Biochemist: The target is a site-specific integrase from Fusobacterium, or possibly one domain of it: MKEEIKEIEKFLEELNLKKNISSSTVIAYEKDLKDYIKYMQNKGVDIFKIEEEEYQEYFDILKTKLKLTSFRRKHSSISNFYKYLWKNKLVDKILDYNLDYNIEICDKESREKNFSDSSDKKVDYQTFISTLGDNLYEARIKLISILVAELNINLVNIFEIQIRDLLKYNFKKIVISRNNKIYDYDLNKNIEETLKNYYEKYAYEKRFLFSTYSSQAFCNDLKKYNLTLANLKMALVESEKDMYENIKKLYFEIGIGDK

The starting binder is a nanobody: QVQLQESGGGLVQAGGSLRLSCAASGSISRFFAVGWYRQAPGKEREQVAGITRFGLTIYADSVKGRFTISRDNDTVYLQMNSLKPEDTAVYYCAALKLRGRRSSDYTLYWGQGTQVTVSS

The predicted pose of the binder on its target:
Amino acid sequence: MKEEIKEIEKFLEELNLKKNISSSTVIAYEKDLKDYIKYMQNKGVDIFKIEEEEYQEYFDILKTKLKLTSFRRKHSSISNFYKYLWKNKLVDKILDYNLDYNIEICDKESREKNFSDSSDKKVDYQTFISTLGDNLYEARIKLISILVAELNINLVNIFEIQIRDLLKYNFKKIVISRNNKIYDYDLNKNIEETLKNYYEKYAYEKRFLFSTYSSQAFCNDLKKYNLTLANLKMALVESEKDMYENIKKLYFEIGIGDK
Amino acid sequence: QVQLQESGGGLVQAGGSLRLSCAASGSISRFFAVGWYRQAPGKEREQVAGITRFGLTIYADSVKGRFTISRDNDTVYLQMNSLKPEDTAVYYCAALKLRGRRSSDYTLYWGQGTQVTVSS
């Protein structure tokens, strides 16, 4: 028996012994976890050493296929399994793909609606960004949208970005400390310049990058552009085929003139 | 702070074998792709082999059938069989980490290189 299956069986045995946990819940968790392991094995990922990016990718894919209620159940089962692993010292950190509560509120999806209904809407991301101007209202929508869509930063964490941390790293990366976890994101030159410009105009001498704005206000503002947070998060997701072809092309080109 | 460390280079006679290793600080799975490049004296650096975290492999035509790239969670390996004097070069590990959603937005990390010398 593989180590992964052995630990799932131990977790489910503990779960089955708890009060108020139905047999159907245990069966659903078992299927959710087996599907998760199969996916990660096909990707060559060790679930005991998984990084947050790989964890987030799995759930981002699930959003394209599942209703909100099914998505929440799968997230809950896998999250609880990782809490079990952490408690038993089999992993060294708790992974966070907490579905942002504000995303769910903004979407106003019924429990019966499929996440894919929201994510099927094609977003012309480049046009959306290019129509946003330089006034405070539009500039903060633009910057937050870039951080969500291009860097896949959770909306809750975006509102925790502090100016002192941006200055410390000379705007070369975003670092966020939240709930005793550290998140960091390397910035390309375009995002670095956008952040510096926003800081100089609107956040100079502030504690937080976005000090008079909120996740809920951002979601409401997106609706004015016929967008949801879900649409925005998925706007730049590439298929595995397109990613492979781009990487293959880059691989043949990097060796020539590359420094 | 990413560091790549190559090992396994050295001197071998033609027809022999070597196995190169590339270890990263932390899990190798955080990189979208890891691969090997080589540079012989007086020549441009060229692609040798690459592997994505999805397990897809890419080989230069000059090494197909002789070299095999593989990985585990911590290390990428290049098994080099039937070595020829033309394979003499400094071999570099390179790792590609995506910054976000777009495959065109990445950081490329290079190792220090390991010398492979194939004597006739």
């Amino acid at each position: 028996m593989k180590e992964e299956i052995k630990e799932i069986e131990k977790f489910l045995e503990e779960l089955n012994l708890k009060k108020n946990i139905s047999s159907s819940t245990v069966i659903a968790y078992e299927k959710d976890l087996k599907d998760y392991i199969k996916y990660m094995q096909n990707k060559g990922v060790d679930i005991f050493k998984i990084e947050e990016e790989e964890y987030q990718e799995y759930f981002d894919i699930l959003k394209t296929k599942l209703k909100l209620t099914s998505f929440r159940r799968k997230h809950s089962s896998i999250s609880n399994f990782y809490k079990y692993l952490w408690k038993n010292k089999l992993v060294d950190k708790i992974l966070d793909y907490n579905l942002d509560y504000n995303i769910e509120i903004c979407d106003k999806e019924s429990r019966e609606k499929n996440f894919s209904d929201s994510s099927d809407k094609k977003v012309d991301y480049q046009t959306f960004i290019s129509t946003l101007g330089d006034n405070l209202y539009e500039a903060r929508i633009k910057l937050i949208s870039i951080l969500v869509a291009e860097l896949n930063i959770n909306l809750v964490n975006i509102f925790e970005i502090q100016i002192r941390d941006l200055l410390k790293y000379n705007f070369k990366k975003i670092v966020i400390s939240r709930n005793n976890k550290i998140y960091d994101y390397d910035l390309n030159k375009n995002i670095e310049e956008t952040l510096k410009n926003y800081y100089e105009k609107y956040a100079y001498e502030k504690r937080f990058l976005f000090s008079t704005y909120s996740s809920q206000a951002f979601c409401n503002d997106l609706k004015k552009y016929n967008l949801t947070l879900a649409n925005l998060k998925m706007a730049l997701v590439e298929s595995e085929k397109d990613m492979y072809e781009n990487i293959k092309k880059l691989y043949f080109e990097i060796g020539i003139g590359d420094k | 702070q990413v560091q790549l460390q190559e090992s396994g280079g050295g001197l071998v006679q033609a027809g022999g074998s070597l196995r190169l290793s590339c270890a990263a600080s932390g899990s190798i799975s955080r990189f979208f792709a890891v691969g090997w490049y080589r540079q012989a004296p007086g020549k441009e650096r060229e692609q040798v082999a690459g592997i994505t975290r999805f397990g897809l492999t890419i080989y230069a035509d000059s090494v197909k059938g002789r070299f095999t790239i593989s990985r585990d969670n911590d290390t990428v390996y290049l098994q080099m069989n039937s070595l020829k004097p033309e394979d003499t070069a400094v071999y570099y590990c390179a790792a590609l980490k995506l910054r976000g959603r777009r495959s065109s937005d990445y950081t490329l990390y290079w190792g220090q290189g390991t010398q492979v010398t194939v004597s006739s």

Both chains are numbered sequentially, without antibody numbering. How does the nanobody sit?

Structural biologist: The structures are computed rather than measured, so every effect on binding is a prediction too. The binder's framework and CDR2 cover a helical stretch of the target around Tyr244, Ile247, Tyr251 and Ile254, while CDR3 reaches the target's Glu150, Asn188 and Glu238. Mutated residues are always the binder's, and their partners the target's. The best design so far is our reference.

Biochemist: Take Phe54→Tyr/Leu108→Phe. Phe54 in CDR2 rests against Lys43 and Glu240, and Leu108 in CDR3 against Ile254. Does this variant hold the target more tightly?

Structural biologist: Seemingly not; its predicted grip loosens, and no reliable pose emerges. Both side chains grow, so crowding is possible at either site.

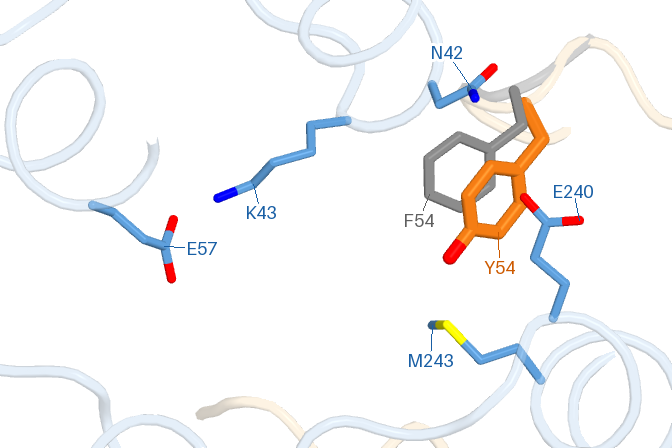
Phe54→Tyr near the target's Lys43 and Glu240, with old side chains gray, new ones orange and target residues blue. In every panel, a dashed line is a polar contact in that particular model; only those that persist from model to model count as bonds in the text.

Biochemist: In CDR3, Arg99 lies against Asp186 and Asn188. Ser103 hydrogen-bonds to Glu238 and Asn246 and touches Met243 and Ile247. Could Arg99→Asn/Ser103→Val boost binding?

Structural biologist: No, it likely reduces predicted binding, and the placement is uncertain. Valine lacks serine's hydrogen-bonding hydroxyl, which may matter, though the two mutations aren't separated.

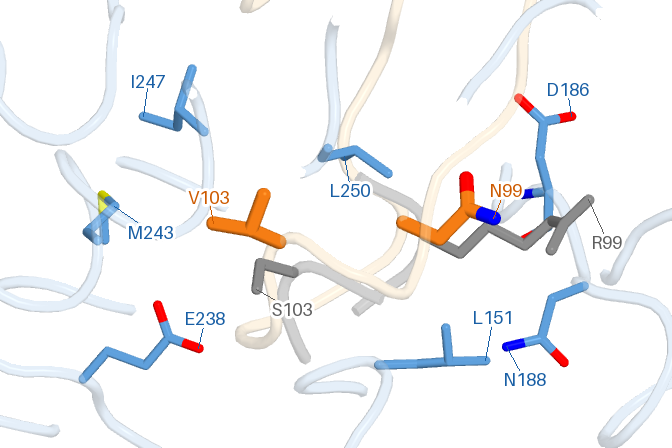
Arg99→Asn/Ser103→Val with the target's Asp186, Asn188 and Glu238.

Biochemist: Phe32 in CDR1 meets Met243 and Ile247, and Arg102 in CDR3 meets Leu236. Is Phe32→Ile/Arg102→Ser a stronger binder?

Structural biologist: No, it's predicted to be weaker, with no dependable pose. Both replacements are smaller and may cover less of those hydrophobic residues.

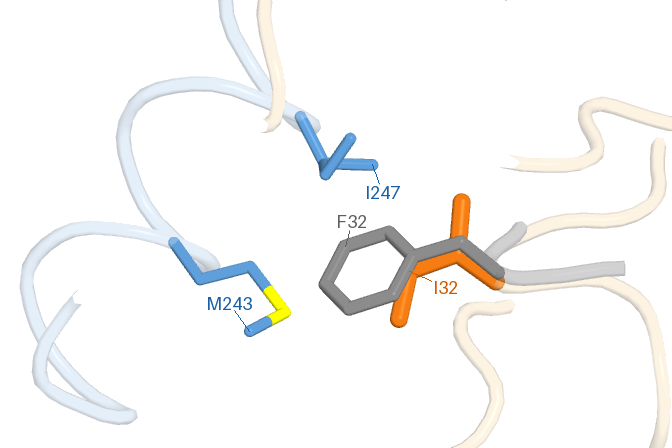
Phe32→Ile beside the target's Met243 and Ile247.

Biochemist: How would you describe the impact of Ser103→Ile/Leu108→Ile? Those positions supply the bonds to Glu238 and Asn246 and the contact with Ile254.

Structural biologist: Most likely negative for modelled binding, and the complex is poorly defined. Again the hydroxyl goes, although moving the branch point at 108 could also hurt.

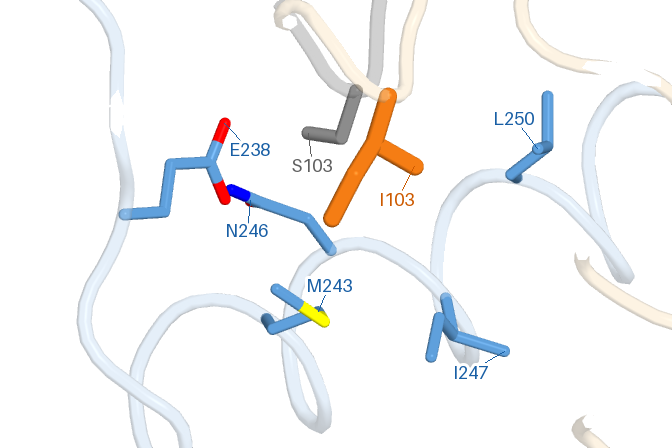
Ser103→Ile among the target's Glu238, Met243 and Asn246.

Biochemist: In CDR2, Arg53 forms a salt bridge with Glu57, and Ile58 nestles against Lys248, Tyr251 and Phe252. Is Arg53→Ala/Ile58→Arg a gain, a loss or neutral?

Structural biologist: A predicted loss, without a trustworthy pose. Arg58 would put positive charge on a largely hydrophobic patch beside a lysine, and Ala53 gives up the bridge. Either could contribute.

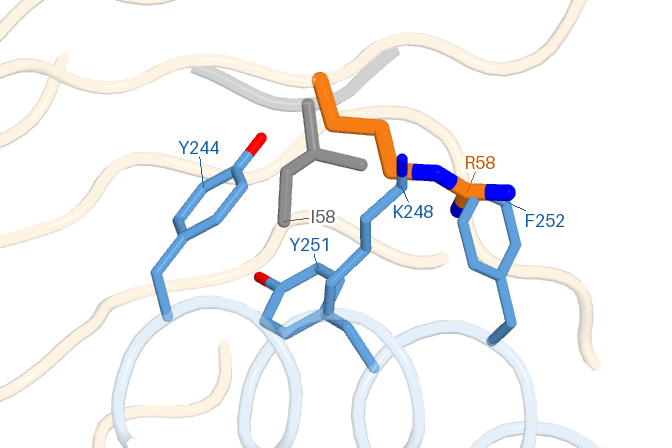
Ile58→Arg, laid onto the earlier design's pose, with the target's Lys248, Tyr251 and Phe252.

Biochemist: Arg53→Ile/Arg99→Asn changes the partner of Glu57 and the residue against Asp186 and Asn188. Does it hold on more tightly?

Structural biologist: Seemingly yes, by prediction, and it becomes the reference. Ile53 leans on Lys43, perhaps using the lysine's hydrocarbon stem, while Asn99 only grazes Leu151 and Asp186. The binder's Arg101 also loses its salt bridge to Asp60. These contacts hardly explain the gain, but neither bridge appears essential. Since Asn99 is tolerated here, Val103 looks the likelier problem in their earlier pairing.

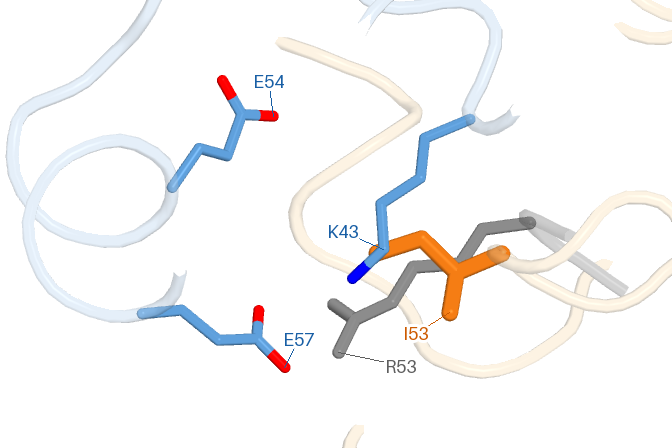
Arg53→Ile with the target's Lys43, Glu54 and Glu57.

Biochemist: Arg30 in CDR1 just brushes Glu54. Arg101 in CDR3 pairs backbones with Glu150, hydrogen-bonds to Asn152 and lies along Leu236 and Val237. Could Arg30→Tyr/Arg101→Gln improve binding?

Structural biologist: No, predicted binding likely drops. Tyr30 skims Glu57. Gln101 keeps the Glu150 pairing and bonds to the backbones of Ala149 and Lys233, but loses the Asn152 bond and leaves Leu236 and Val237. Elsewhere, the binder's Ser29, Phe54 and Thr57 lose contacts with Glu54, Glu240 and Tyr244, respectively. Arginine's long stem may count for more than added hydrogen bonds.

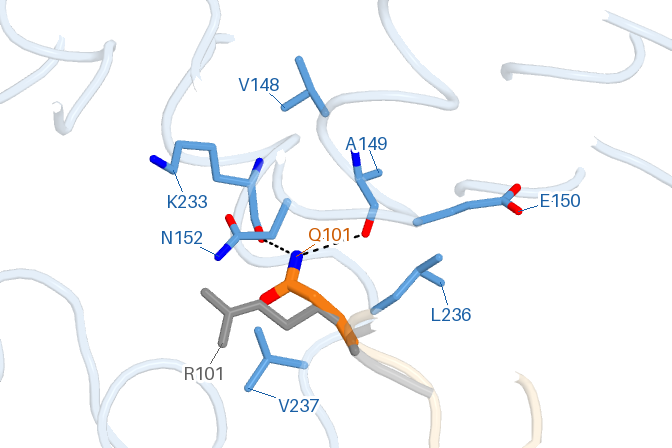
Arg101→Gln with the target's Ala149, Glu150, Asn152, Lys233 and Leu236.

Biochemist: Ser27 lightly touches Glu51 and Glu54, Thr57's backbone bonds to Tyr244, and Ser103 still engages Glu238 and Asn246. Is Ser27→Thr/Thr57→Ser/Ser103→Val stronger?

Structural biologist: No, it's predicted to be far weaker and has no convincing placement. The other swaps are conservative, so suspicion again falls on losing Ser103, though that is never isolated.

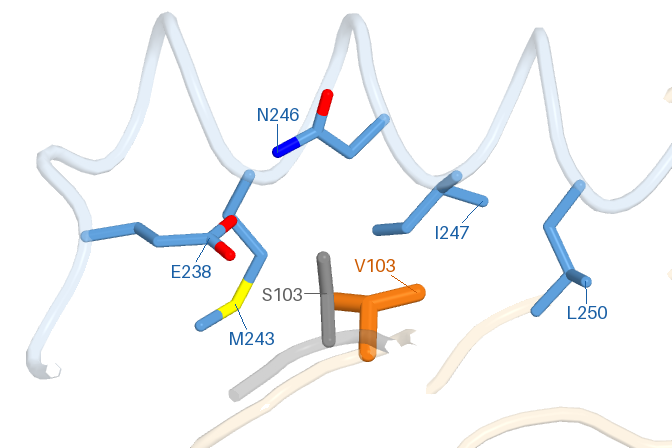
Ser103→Val near the target's Glu238, Asn246 and Ile247.

Biochemist: Phe31 in CDR1 has no consistent partner, and Thr52 in CDR2 touches Tyr244. What is the impact of Phe31→Gln/Thr52→Leu?

Structural biologist: Most likely positive for computed binding, so both mutations enter the reference. Gln31 scarcely reaches Glu53, but Leu52 spans Tyr244, Lys248 and Tyr251. The binder's Ile53 now meets Met243, Tyr244 and Ile247, while its Phe32 leaves Met243 and Ile247 and its Ser29 loses the bond to Glu54. Fuller hydrophobic coverage of the helix by CDR2 plausibly explains the gain.

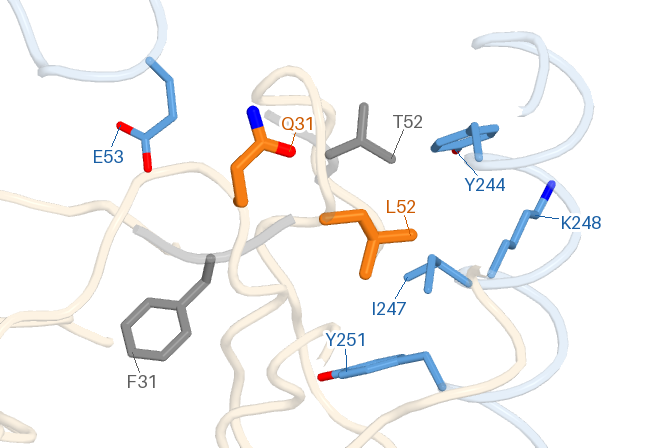
Phe31→Gln/Thr52→Leu with the target's Glu53, Tyr244, Lys248 and Tyr251.

Biochemist: Arg30 now brushes Lys49, Glu51 and Glu54. Leu56 in CDR2 rests on Tyr244, and Leu96 in CDR3 on Leu250. Is Arg30→Lys/Leu56→Ile/Leu96→Ile a gain, a loss or neutral?

Structural biologist: A predicted gain, and the new reference. Lys30 has no lasting contact, Ile56 stays on Tyr244, and Ile96 touches Ile254 as well as Leu250. That added hydrophobic contact may help, but the three share the credit.

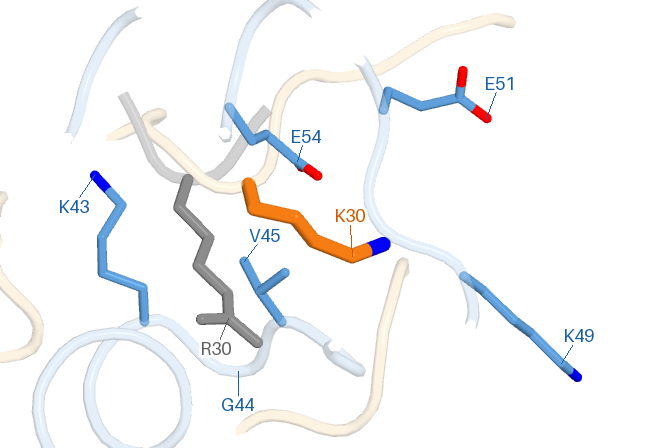
Arg30→Lys near the target's Lys49, Glu51 and Glu54.

Biochemist: Leu52 spans Tyr244, Lys248 and Tyr251, Phe54 now meets Glu240 and Tyr244, and Leu108 meets Ile254. Does Leu52→Phe/Phe54→Leu/Leu108→Glu grip more tightly?

Structural biologist: Seemingly not; the predicted grip loosens greatly and the pose is unresolved. Glutamate is a poor partner for isoleucine, and moving the ring from 54 to 52 may spoil the fit against the helix.

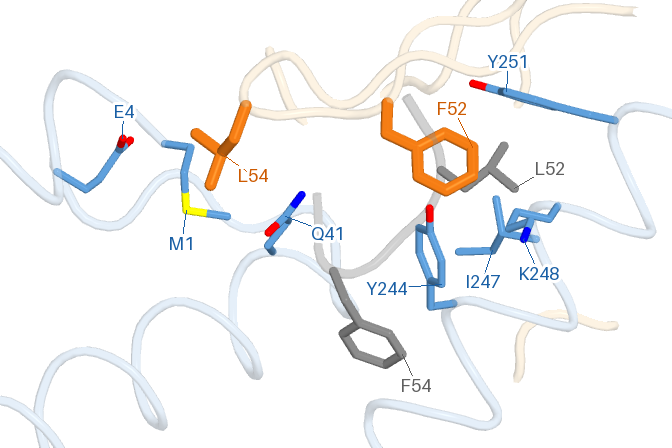
Leu52→Phe/Phe54→Leu with the target's Tyr244, Ile247 and Tyr251.

Biochemist: Gly50 in CDR2 grazes Tyr251, as Asn99 does Leu151 and Asp186. Could Gly50→Ala/Asn99→Arg boost binding?

Structural biologist: No, it likely cuts predicted binding sharply, leaving no credible pose. The starting design accommodates Arg99, so I suspect there is little room for a side chain at 50, though the surroundings have since changed.

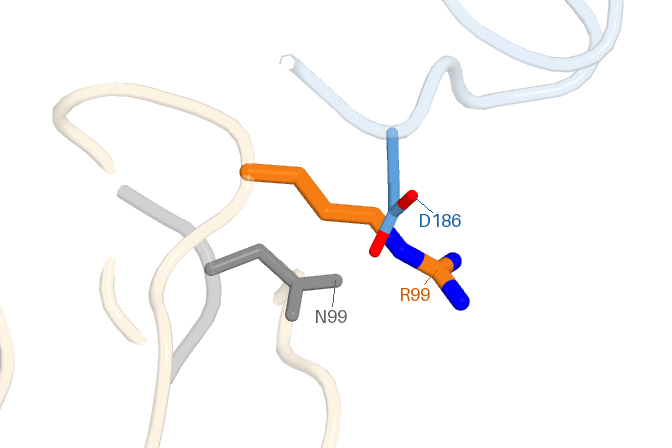
Asn99→Arg beside the target's Asp186.

Biochemist: Arg102 lies against Leu236, and Asp105, also in CDR3, hydrogen-bonds to Asn188. Is Arg102→Ile/Asp105→Gln a stronger binder?

Structural biologist: No, it's expected to be much weaker, and its position is unclear. Glutamine's extra length could upset the Asn188 bond, or branched isoleucine could alter the loop's shape.

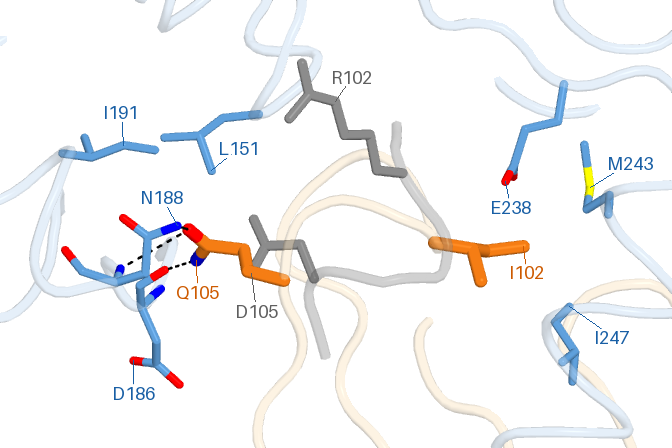
Arg102→Ile/Asp105→Gln with the target's Asp186, Asn188 and Glu238.

Biochemist: How would you describe Leu52→Met/Phe54→Tyr/Asn99→Gln? It alters two residues on Tyr244 and the light contact with Leu151 and Asp186.

Structural biologist: Most likely strongly negative for predicted binding, with no settled pose. Tyr54 has now appeared in two designs that fare worse, so its hydroxyl may be unwelcome, but other mutations accompany it each time.

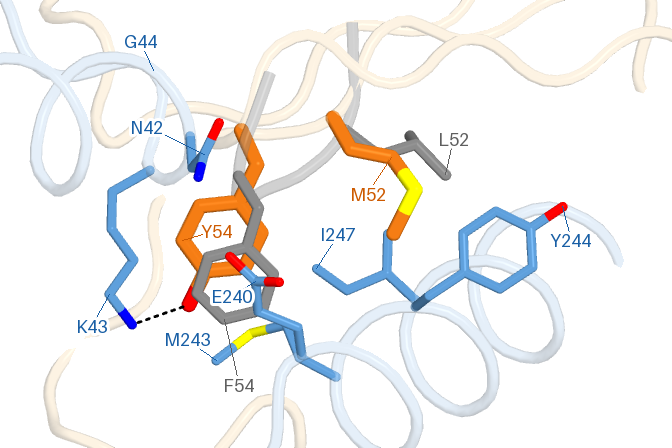
Leu52→Met/Phe54→Tyr with the target's Glu240, Met243 and Tyr244.

Biochemist: Gly50 is by Tyr251, Phe54 on Glu240 and Tyr244, and Arg102 on Leu236. Is Gly50→Ser/Phe54→Lys/Arg102→Lys a gain, a loss or neutral?

Structural biologist: A large predicted loss, and the binder sits differently. Ser50 meets Tyr244, Lys54 bonds to Asn152 and the backbone of Lys233, and Lys102 has no stable partner. Those bonds apparently don't compensate for disturbing the original fit.

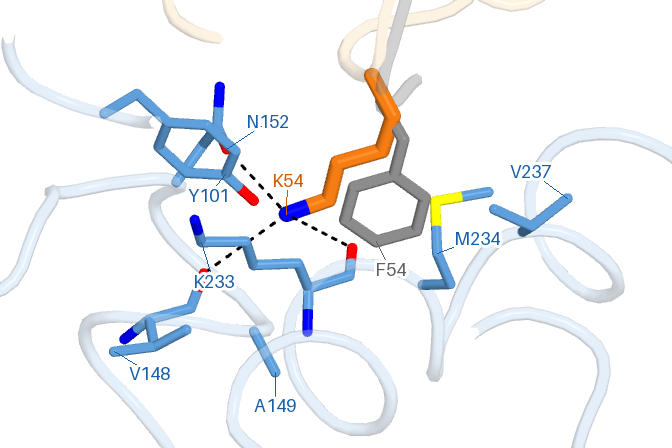
Phe54→Lys, with the old binder laid onto the new pose, near the target's Asn152, Lys233 and Met234.

Biochemist: Gly35 in CDR1 grazes Tyr251, and Lys97 in CDR3 forms a salt bridge with Asp186. Arg101 bonds to Glu150, Asn152 and Lys233 while covering Leu236 and Val237. Does Gly35→Asp/Lys97→Arg/Arg101→Asn hold more tightly?

Structural biologist: Seemingly not; the predicted grip is far looser, and no pose is reliable. Asp35 would crowd a charge against Tyr251, and asparagine, like glutamine, probably lacks the reach needed at 101.

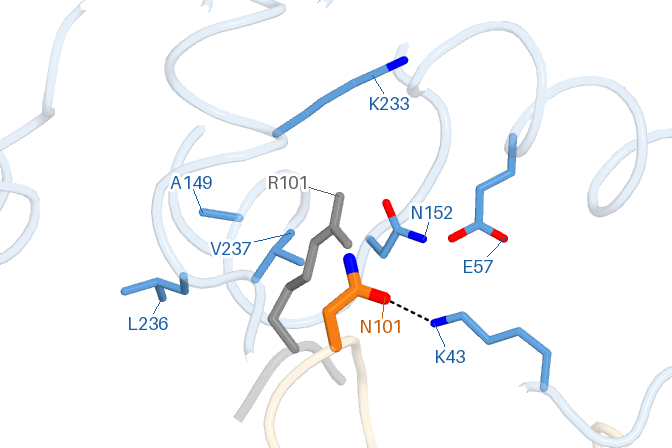
Arg101→Asn with the target's Asn152, Lys233, Leu236 and Val237.

Biochemist: Which design comes out best overall?

Structural biologist: The one carrying Arg30→Lys/Phe31→Gln/Thr52→Leu/Arg53→Ile/Leu56→Ile/Leu96→Ile/Arg99→Asn. It is predicted to be far better than the start, although its interface is only moderately certain. Its sequence is: QVQLQESGGGLVQAGGSLRLSCAASGSISKQFAVGWYRQAPGKEREQVAGILIFGITIYADSVKGRFTISRDNDTVYLQMNSLKPEDTAVYYCAAIKLNGRRSSDYTLYWGQGTQVTVSS

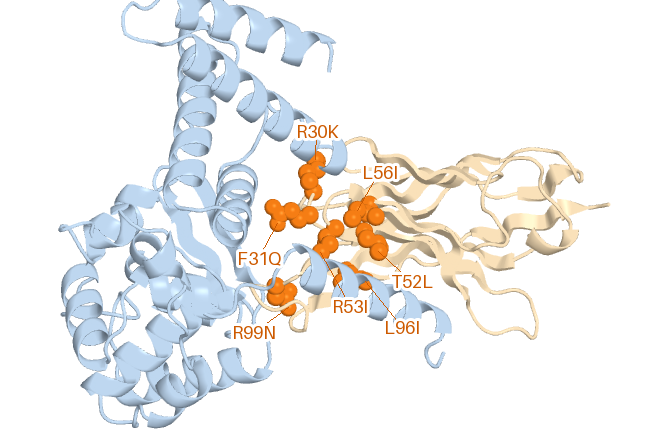
The whole final complex, with the target pale blue, the binder pale orange and side chains that differ from the start as orange spheres.

Biochemist: So what does this target want from a binder?

Structural biologist: The predictions favor hydrophobic coverage of the target's helix from Met243 to Ile254. The binder supplies it with aliphatic side chains at 52, 53, 56, 58, 96, 98 and 108, and aromatic ones at 37, 54, 106 and 110. Its Tyr37, Gln47 and Ala49 close around the target's Tyr251.

In CDR3 they favor specific polar partners: Lys97 for the target's Asp186, Asp105 for Asn188, a small hydroxyl at 103 for Glu238 and Asn246, and the long arginines at 101 and 102 beside Leu236.

They argue against charges at the binder's 54, 58 or 108, side chains at its glycines 35 and 50, branched hydrophobic residues at 103, and shortening 101. Every design changes several residues at once, so each of these preferences remains an inference.